The target is the phosphocarrier protein HPr from Cytobacillus praedii.

Target sequence: MVEKDYRVIDSAGIHARPASLLVQVANQYNCDLDIMFNNRKANLKSIIGVMSLSIPLNSVIKISATGSDEKEAINALSDVILQQELGV

Starting minibinder sequence: SSEEELKALIRQQLEKIKESGNEEAADLFKRAVVSVLESSGGESVEEVIKSIRLIFRMIMAELANQ

Predicted starting complex, target first:
Amino acid sequence: MVEKDYRVIDSAGIHARPASLLVQVANQYNCDLDIMFNNRKANLKSIIGVMSLSIPLNSVIKISATGSDEKEAINALSDVILQQELGV
Amino acid sequence: SSEEELKALIRQQLEKIKESGNEEAADLFKRAVVSVLESSGGESVEEVIKSIRLIFRMIMAELANQ
């Protein structure tokens, strides 16, 4: 299992477009992927789950990956988060 | 017009989600459309349509697996 924390810096939080990008990337990997916010957890491969978290600006989120490609998945998701300026 | 085509697409896709009976998914799609439109400054109508189609496909895929 690999975990990584981010502080959300996008002014609209993790809204529809960044959520769809994260879900799209997450679905490229075989490992289990979860996103956690405010003691709530969603499958990062579920657009309904991620959007239902309603993650706002300045949130601290945790992404966890468990499986054979867990490191590759975390690296790919981290690249999207940083390149899209969603979090730090 | 491209604007009318966008409105027709949104209506058609929302109706398909509503036919599933999943009101949570329909509400999420409505929120997603608003979010895309509010964040689309400078984007072409085509880019907006691409974003909305992607979100629709993800929702429909999830509903099919339930």
């Amino acid at each position: 299992m690999v975990e990584k924390d981010y502080r959300v810096i996008d002014s609209a939080g993790i809204h529809a477009r960044p959520a769809s990008l994260l879900v799209q990337v997450a679905n490229q990997y075989n490992c289990d992927l979860d996103i956690m916010f405010n003691n709530r957890k969603a499958n990062l491969k579920s657009i309904i789950g991620v959007m239902s978290l309603s993650i706002p600006l300045n949130s601290v989120i945790k992404i966890s990956a468990t499986g054979s490609d867990e490191k590759e998945a975390i690296n790919a998701l981290s690249d999207v988060i940083l390149q899209q300026e969603l979090g730090v | 017009s491209s604007e009318e085509e966008l409105k027709a697409l949104i209506r058609q896709q929302l109706e398909k989600i509503k036919e599933s009976g999943n009101e949570e998914a329909a509400d999420l799609f409505k929120r997603a459309v608003v979010s895309v439109l509010e964040s689309s400054g400078g984007e072409s109508v085509e880019e907006v349509i691409k974003s909305i189609r992607l979100i629709f496909r993800m929702i429909m895929a999830e509903l099919a697996n339930q």

All structures and binding effects described here are computed, not measured, and would need confirming by experiment.

## Variant 1: Positions 62 and 63

With the binder mutations Glu62 to Asn and Leu63 to Phe in place, predicted binding falls sharply. In the starting design, which serves as the baseline, Glu62 on helix 3 hydrogen-bonds to the target's Ser46 and to the backbone of its Ile47 and Ile48. The binder's Leu63 only grazes that Ile48.

The variant has no reliable modelled position on the target, so its contacts cannot be read. Asn is shorter than Glu and uncharged, which may undo the hydrogen bonds, but Phe63 could also contribute. Neither mutation is kept.

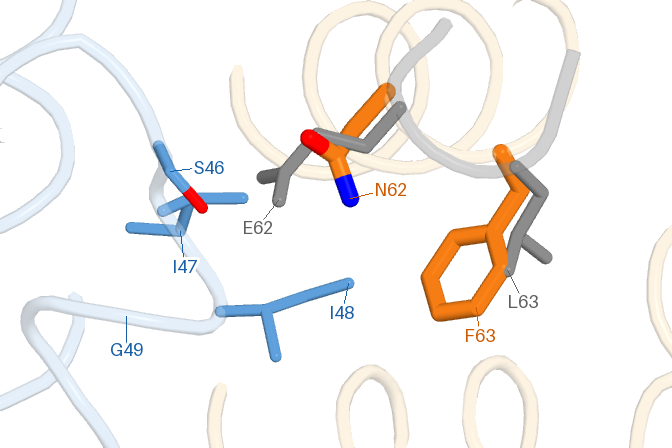
Glu62 to Asn and Leu63 to Phe, with old side chains in gray, new ones in orange, and target Ser46, Ile47, Ile48 and Gly49 in blue. Only one of the repeated predictions is pictured each time, with dashes for its possible hydrogen bonds; the text goes by what most predictions agree on, which may be fewer bonds.

## Variant 2: Positions 62 and 63

The computed change in binding for Glu62 to Gln with Leu63 to Lys is a large decrease. Again, no dependable bound structure emerges. Gln has the reach of Glu but replaces the carboxylate with a neutral amide, suggesting that length alone does not satisfy the site around target Ser46. The effect of the new Lys cannot be separated out, and the baseline stays.

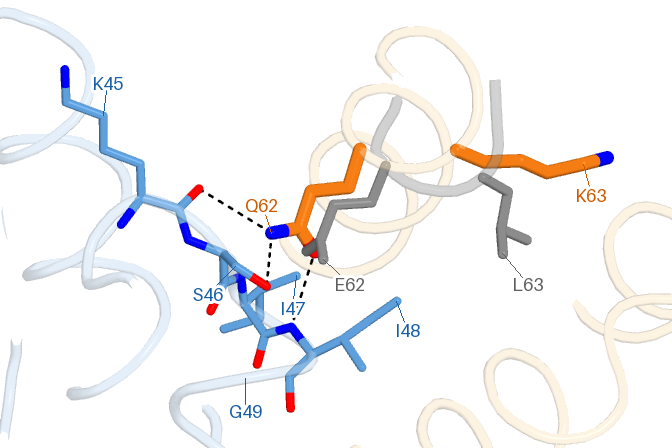
Glu62 to Gln and Leu63 to Lys beside the target stretch from Lys45 to Gly49.

## Variant 3: Positions 58 and 62

Under Met58 to Trp and Glu62 to Gln, modelled binding to the target is severely impaired. The binder's Met58, on helix 3, lies against target Ser20, Val23, Gln24 and Ile47. A rigid indole may be too large for that space, while position 62 again loses its charge. The variant cannot be placed with confidence, so both explanations remain inferences, and it is set aside.

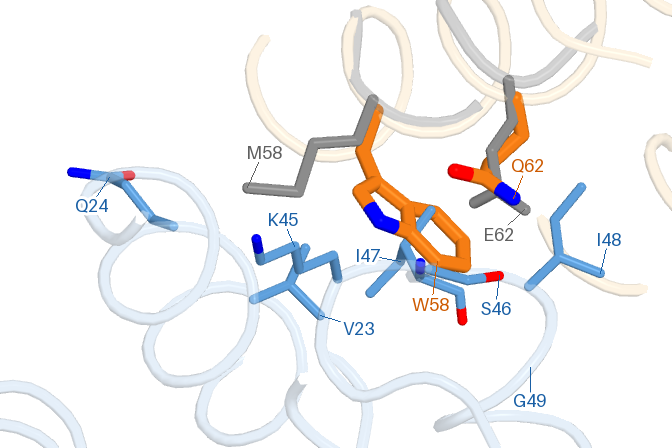
Met58 to Trp and Glu62 to Gln, overlaid on the baseline's pose, near target Val23, Gln24 and Lys45 to Gly49.

## Variant 4: Position 58

Met58 to Leu reads as a predicted gain for binding. Leu keeps the contacts with target Ser20, Val23 and Ile47 and gives up target Gln24, which the binder's Leu54 now covers. Elsewhere, binder Val36 loses contact with target Arg17.

Leu is about as large as Met but branched and less flexible, so it may fill this mostly nonpolar patch while sacrificing less freedom of movement. This variant becomes the baseline.

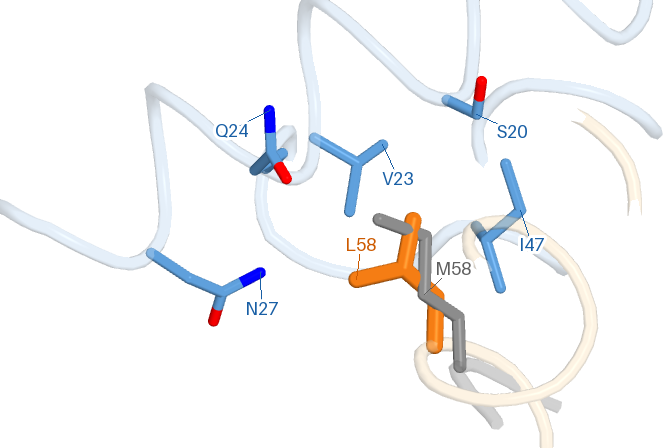
Met58 to Leu among target Ser20, Val23, Gln24, Asn27 and Ile47.

## Variant 5: Positions 35 and 51

For the variant combining Ser35 to Glu and Ser51 to Tyr, the predicted affinity improves. On binder helix 2, Glu35 retains the hydrogen bond that Ser makes to the backbone of target Ala16 and also rests against that residue. On helix 3, Tyr51 trades a hydrogen bond to target Arg17 for packing against Arg17 and nearby Leu21.

The binder's Arg31 also gains packing and a backbone hydrogen bond at target Met51, and its Val36 returns to target Arg17. The larger side chains plausibly bury more surface, although neither mutation can take the credit alone. Both join Leu58 in the baseline.

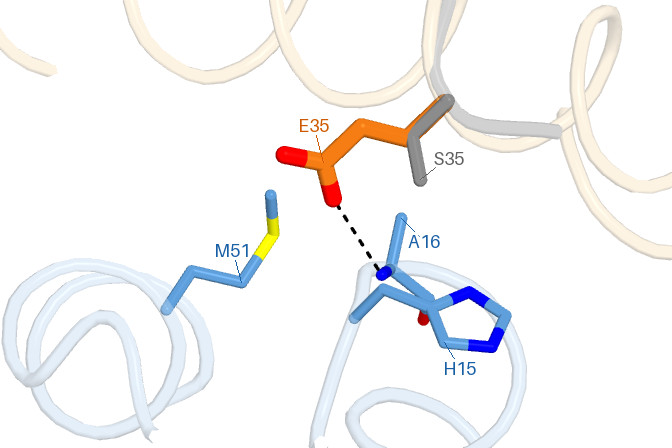
Ser35 to Glu with target His15, Ala16 and Met51.

## Variant 6: Positions 31 and 40

Arg31 to Gln together with Ser40 to Gly is expected to weaken binding. The binder's Arg31 lies along target Met51 and hydrogen-bonds to its backbone and to target Ser54. The shorter Gln only brushes Met51. In the binder's loop, Ser40 has a marginal contact with target Arg17, and Gly makes no lasting one.

The loss at position 31 looks the likelier cause, though Gly could also loosen the loop. The baseline is unchanged.

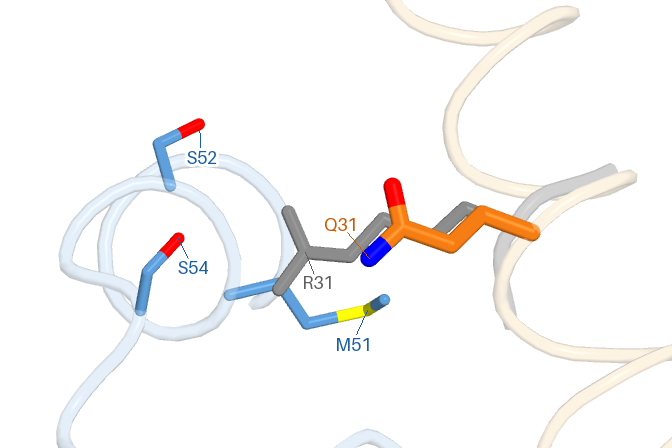
Arg31 to Gln near target Met51, Ser52 and Ser54.

## Variant 7: Position 28

With Leu28 to Trp in place, computed binding falls. Leu28, on binder helix 2, sits against target Ile48 and Met51. Trp keeps those partners and reaches target Ser52 as well, but binder Glu24 loses target Ile48, and binder Arg31 loses its packing and hydrogen bond at target Met51.

The large ring seems to gain its contact at its neighbours' expense, a good reason to look beyond the mutated residue. Leu28 stays.

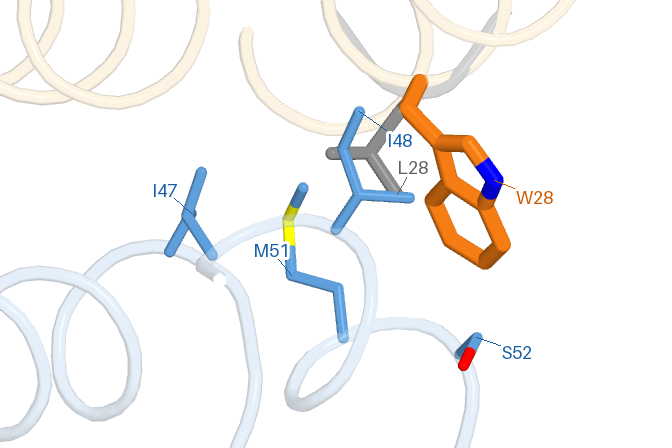
Leu28 to Trp with target Ile47, Ile48, Met51 and Ser52.

## Variant 8: Position 12

For Gln12 to Asp, the computed change in binding is negligible. This position is on binder helix 1, and neither side chain makes sustained contact with the target. An added negative charge away from the interface apparently matters little, and the mutation is not carried forward.

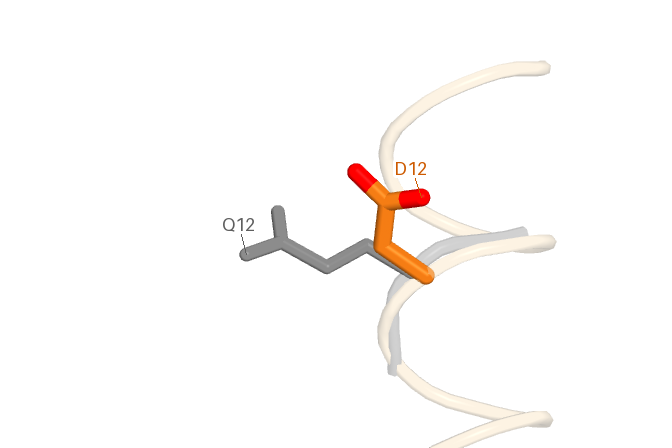
Gln12 to Asp, with no target residue near enough to be drawn.

## Variant 9: Positions 28 and 32

Under Leu28 to Arg and Ala32 to Gly, predicted binding is greatly impaired. The binder's Arg28 leaves target Ile48 and Met51 to touch and hydrogen-bond with target Ser52. Binder Ala32 rests on target Met51, whereas Gly only skims it and target Ala16. Binder Arg31 also loses its hold on Met51, and binder Ile55 parts from target Ser20.

A new hydrogen bond seems poor compensation for so much lost nonpolar packing, and Gly may destabilize helix 2 as well. Each mutation's share is unknown, and both are dropped.

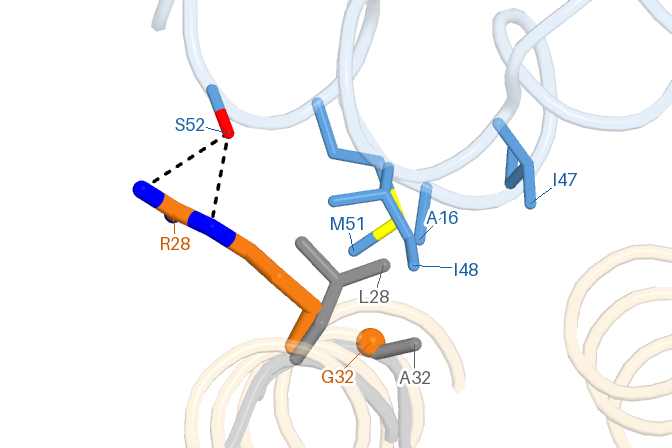
Leu28 to Arg and Ala32 to Gly with target Ala16, Ile47, Ile48, Met51 and Ser52.

## Variant 10: Position 62

Going by the prediction, Glu62 to Asp makes little difference to binding. Asp reproduces the hydrogen bonds to target Ser46 and the backbone of target Ile47 and Ile48, along with the packing on Ser46 and Ile48. The binder's Ile59 gains contact with target Ile47.

These target residues lie at the start of a helix, where exposed backbone NH groups commonly welcome a negative charge. That suggests the carboxylate matters more than the length of its tether. With no clear gain, the baseline keeps Glu62.

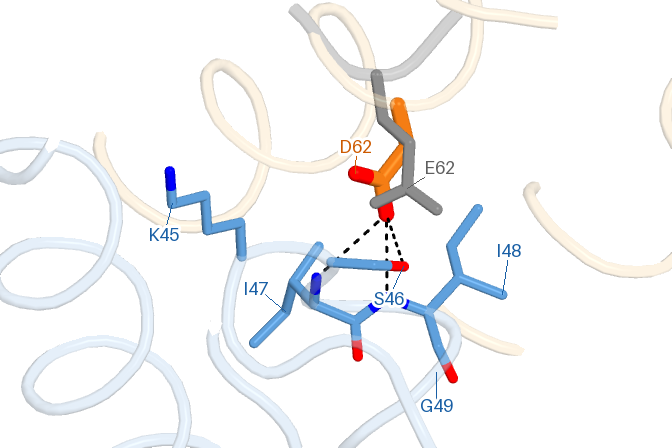
Glu62 to Asp beside target Lys45, Ser46, Ile47, Ile48 and Gly49.

## Variant 11: Positions 31 and 51

For the variant carrying Arg31 to Lys and Tyr51 to Asp, the modelled affinity declines. The binder's Lys31 still hydrogen-bonds to target Ser54 but no longer engages target Met51, perhaps because it lacks the broad guanidinium group of Arg. Binder Asp51 stays against target Arg17 and forms a salt bridge with it, but gives up target Leu21. Binder Ile55 also loses target Ser20.

Either mutation could account for the decline on this evidence, and neither is kept.

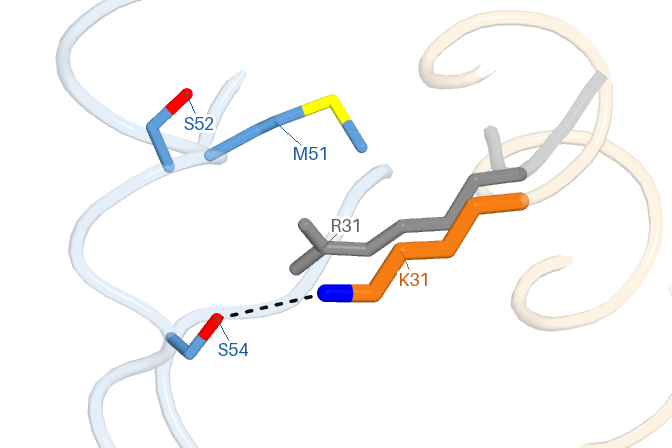
Arg31 to Lys near target Met51, Ser52 and Ser54.

## Variant 12: Position 55

Ile55 to Ala is expected to weaken binding greatly. From binder helix 3, Ile55 covers target Ala16 and Ser20, while Ala scarcely reaches Ser20. A hydrogen bond from binder Ser39 to target Arg17 disappears too.

Because the target's side chains are small here, the binder probably has to supply the bulk, and trimming Ile to a methyl group would leave a gap. The baseline retains Ile55.

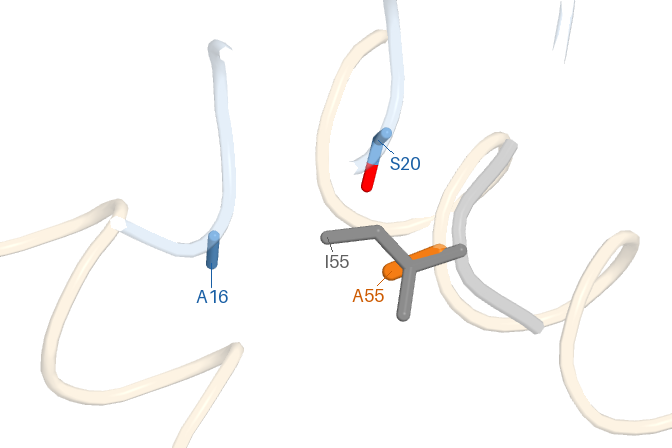
Ile55 to Ala opposite target Ala16 and Ser20.

## Variant 13: Position 32

With Ala32 to Val in place, predicted binding drops steeply. Val contacts target Ala16 instead of target Met51. Along binder helix 2, Arg31 stops packing against Met51, Val36 loses target Arg17, and Ser39 loses its backbone hydrogen bond to that same arginine. Binder Ile55 does gain contact with target Ile47.

Losses spread over several turns suggest that the branched side chain is too large for a tight spot and nudges the helix out of place. Ala32 stays.

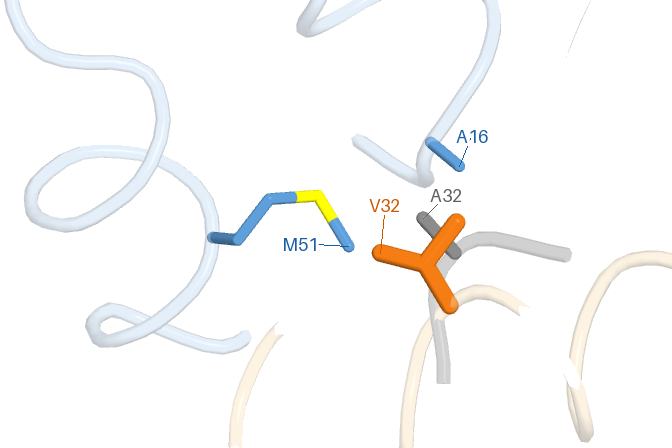
Ala32 to Val with target Ala16 and Met51.

## Variant 14: Positions 28 and 51

For Leu28 to Val with Tyr51 to Asp, computed binding shows essentially no change. Binder Val28 still reaches target Ile48 and Met51, and binder Asp51 again exchanges contact with target Leu21 for a salt bridge to target Arg17. The binder's Ala32 and Ile55 lose their packing on target Met51 and Ser20, respectively.

The salt bridge may roughly make up for the missing ring. Tolerance of Asp51 here also points to Lys31 as the likelier problem in variant 11, though neither is tested alone. The baseline remains as it is.

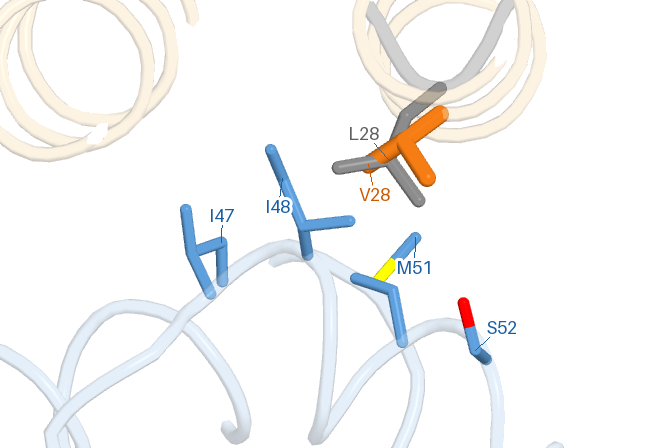
Leu28 to Val with target Ile47, Ile48, Met51 and Ser52.

## Variant 15: Position 62

Under Glu62 to Leu, modelled binding is heavily impaired. Leu still sits against target Ser46 and Ile48, but its side chain cannot hydrogen-bond to Ser46 or the adjoining backbone.

This mutation isolates position 62, which the first three variants do not. Set beside the tolerated Asp, it supports the inference that this site depends on a carboxylate's polar interactions, with packing alone insufficient. Glu62 is retained.

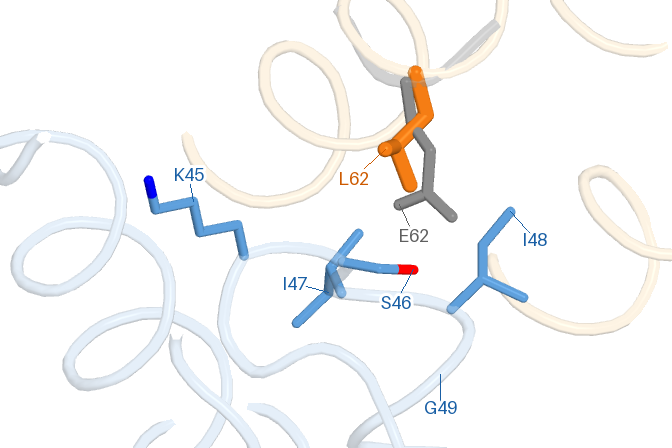
Glu62 to Leu beside the target stretch from Lys45 to Gly49.

## Variant 16: Positions 39 and 51

Ser39 to His with Tyr51 to Glu amounts to a predicted loss for binding. Ser39, on binder helix 2, hydrogen-bonds to target Arg17 through its backbone and side chain, whereas His lies against target Ala12 and His15. Binder Glu51 forms a salt bridge with target Arg17 but loses target Leu21. The binder's Val36 and Ile55 also part from target Arg17 and Ser20, respectively.

Since an acid at binder position 51 is tolerated in variant 14, the lost Ser39 bonds are a plausible but unproven cause. Neither mutation is adopted.

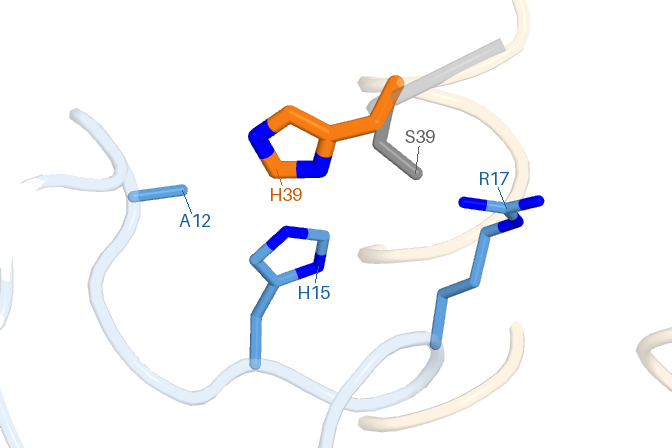
Ser39 to His near target Ala12, His15 and Arg17.

## Variant 17: Position 28

For the Leu28 to Ala variant, the predicted affinity holds about steady. Ala keeps contact with target Ile48 and gives up target Met51, with no losses elsewhere. The binder's Arg31 and Ala32 still cover Met51, which may explain why this position tolerates shrinking better than enlargement to Trp. The baseline keeps Leu28.

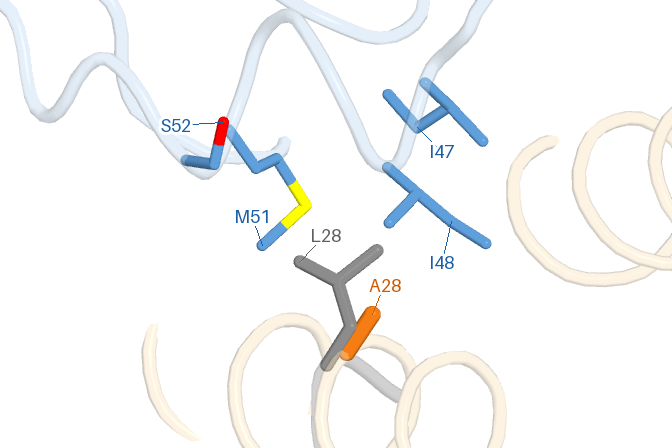
Leu28 to Ala with target Ile47, Ile48, Met51 and Ser52.

## Variant 18: Position 58

Leu58 to Phe is expected to weaken binding. Phe keeps target Val23 and Ile47 but shifts from target Ser20 to Gln24, and binder Glu24 loses contact with target Ile48. A flat ring probably fits this patch less well than compact Leu. That is consistent with the Trp in variant 3, although the accompanying mutation clouds that comparison. Leu58 stays.

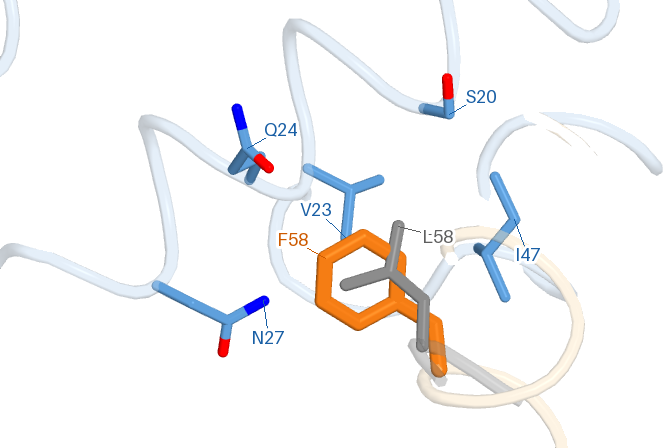
Leu58 to Phe among target Ser20, Val23, Gln24, Asn27 and Ile47.

## The resulting design

The best design overall is variant 5, which carries Ser35 to Glu, Ser51 to Tyr and Met58 to Leu. It is predicted to bind far better than the starting design, and its interface is modelled with confidence.

Final sequence: SSEEELKALIRQQLEKIKESGNEEAADLFKRAVVEVLESSGGESVEEVIKYIRLIFRLIMAELANQ

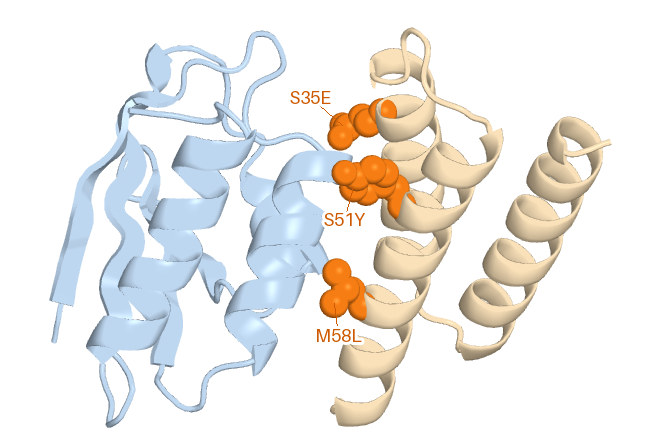
The whole final complex, with the target in pale blue, the binder in pale orange, and the changed side chains Glu35, Tyr51 and Leu58 as orange spheres.

## What this target wants from a binder

On binder helix 3, the predictions favor a carboxylate at position 62, either Glu or Asp, to meet target Ser46 and the backbone of Ile47 and Ile48. They also favor aliphatic bulk, with Ile55 over target Ala16 and Ser20, and Leu58 against target Ser20, Val23 and Ile47.

On binder helix 2, they favor Arg31 reaching target Met51 and Ser54, a small Ala32 and, less certainly, Ser39 bonding to target Arg17. Binder Glu35 and Tyr51 are favored as a pair, covering target Ala16, Arg17 and Leu21, though Asp51 is tolerated alongside Val28. Binder position 28 accepts small to medium nonpolar side chains.

The predictions argue against removing the binder's acid at 62, trimming 55 to Ala, enlarging 32 to Val, or placing bulky aromatic rings at 28 or 58. From paired mutations only, they also discourage replacing Arg31 or Ser39 and combining Arg28 with Gly32.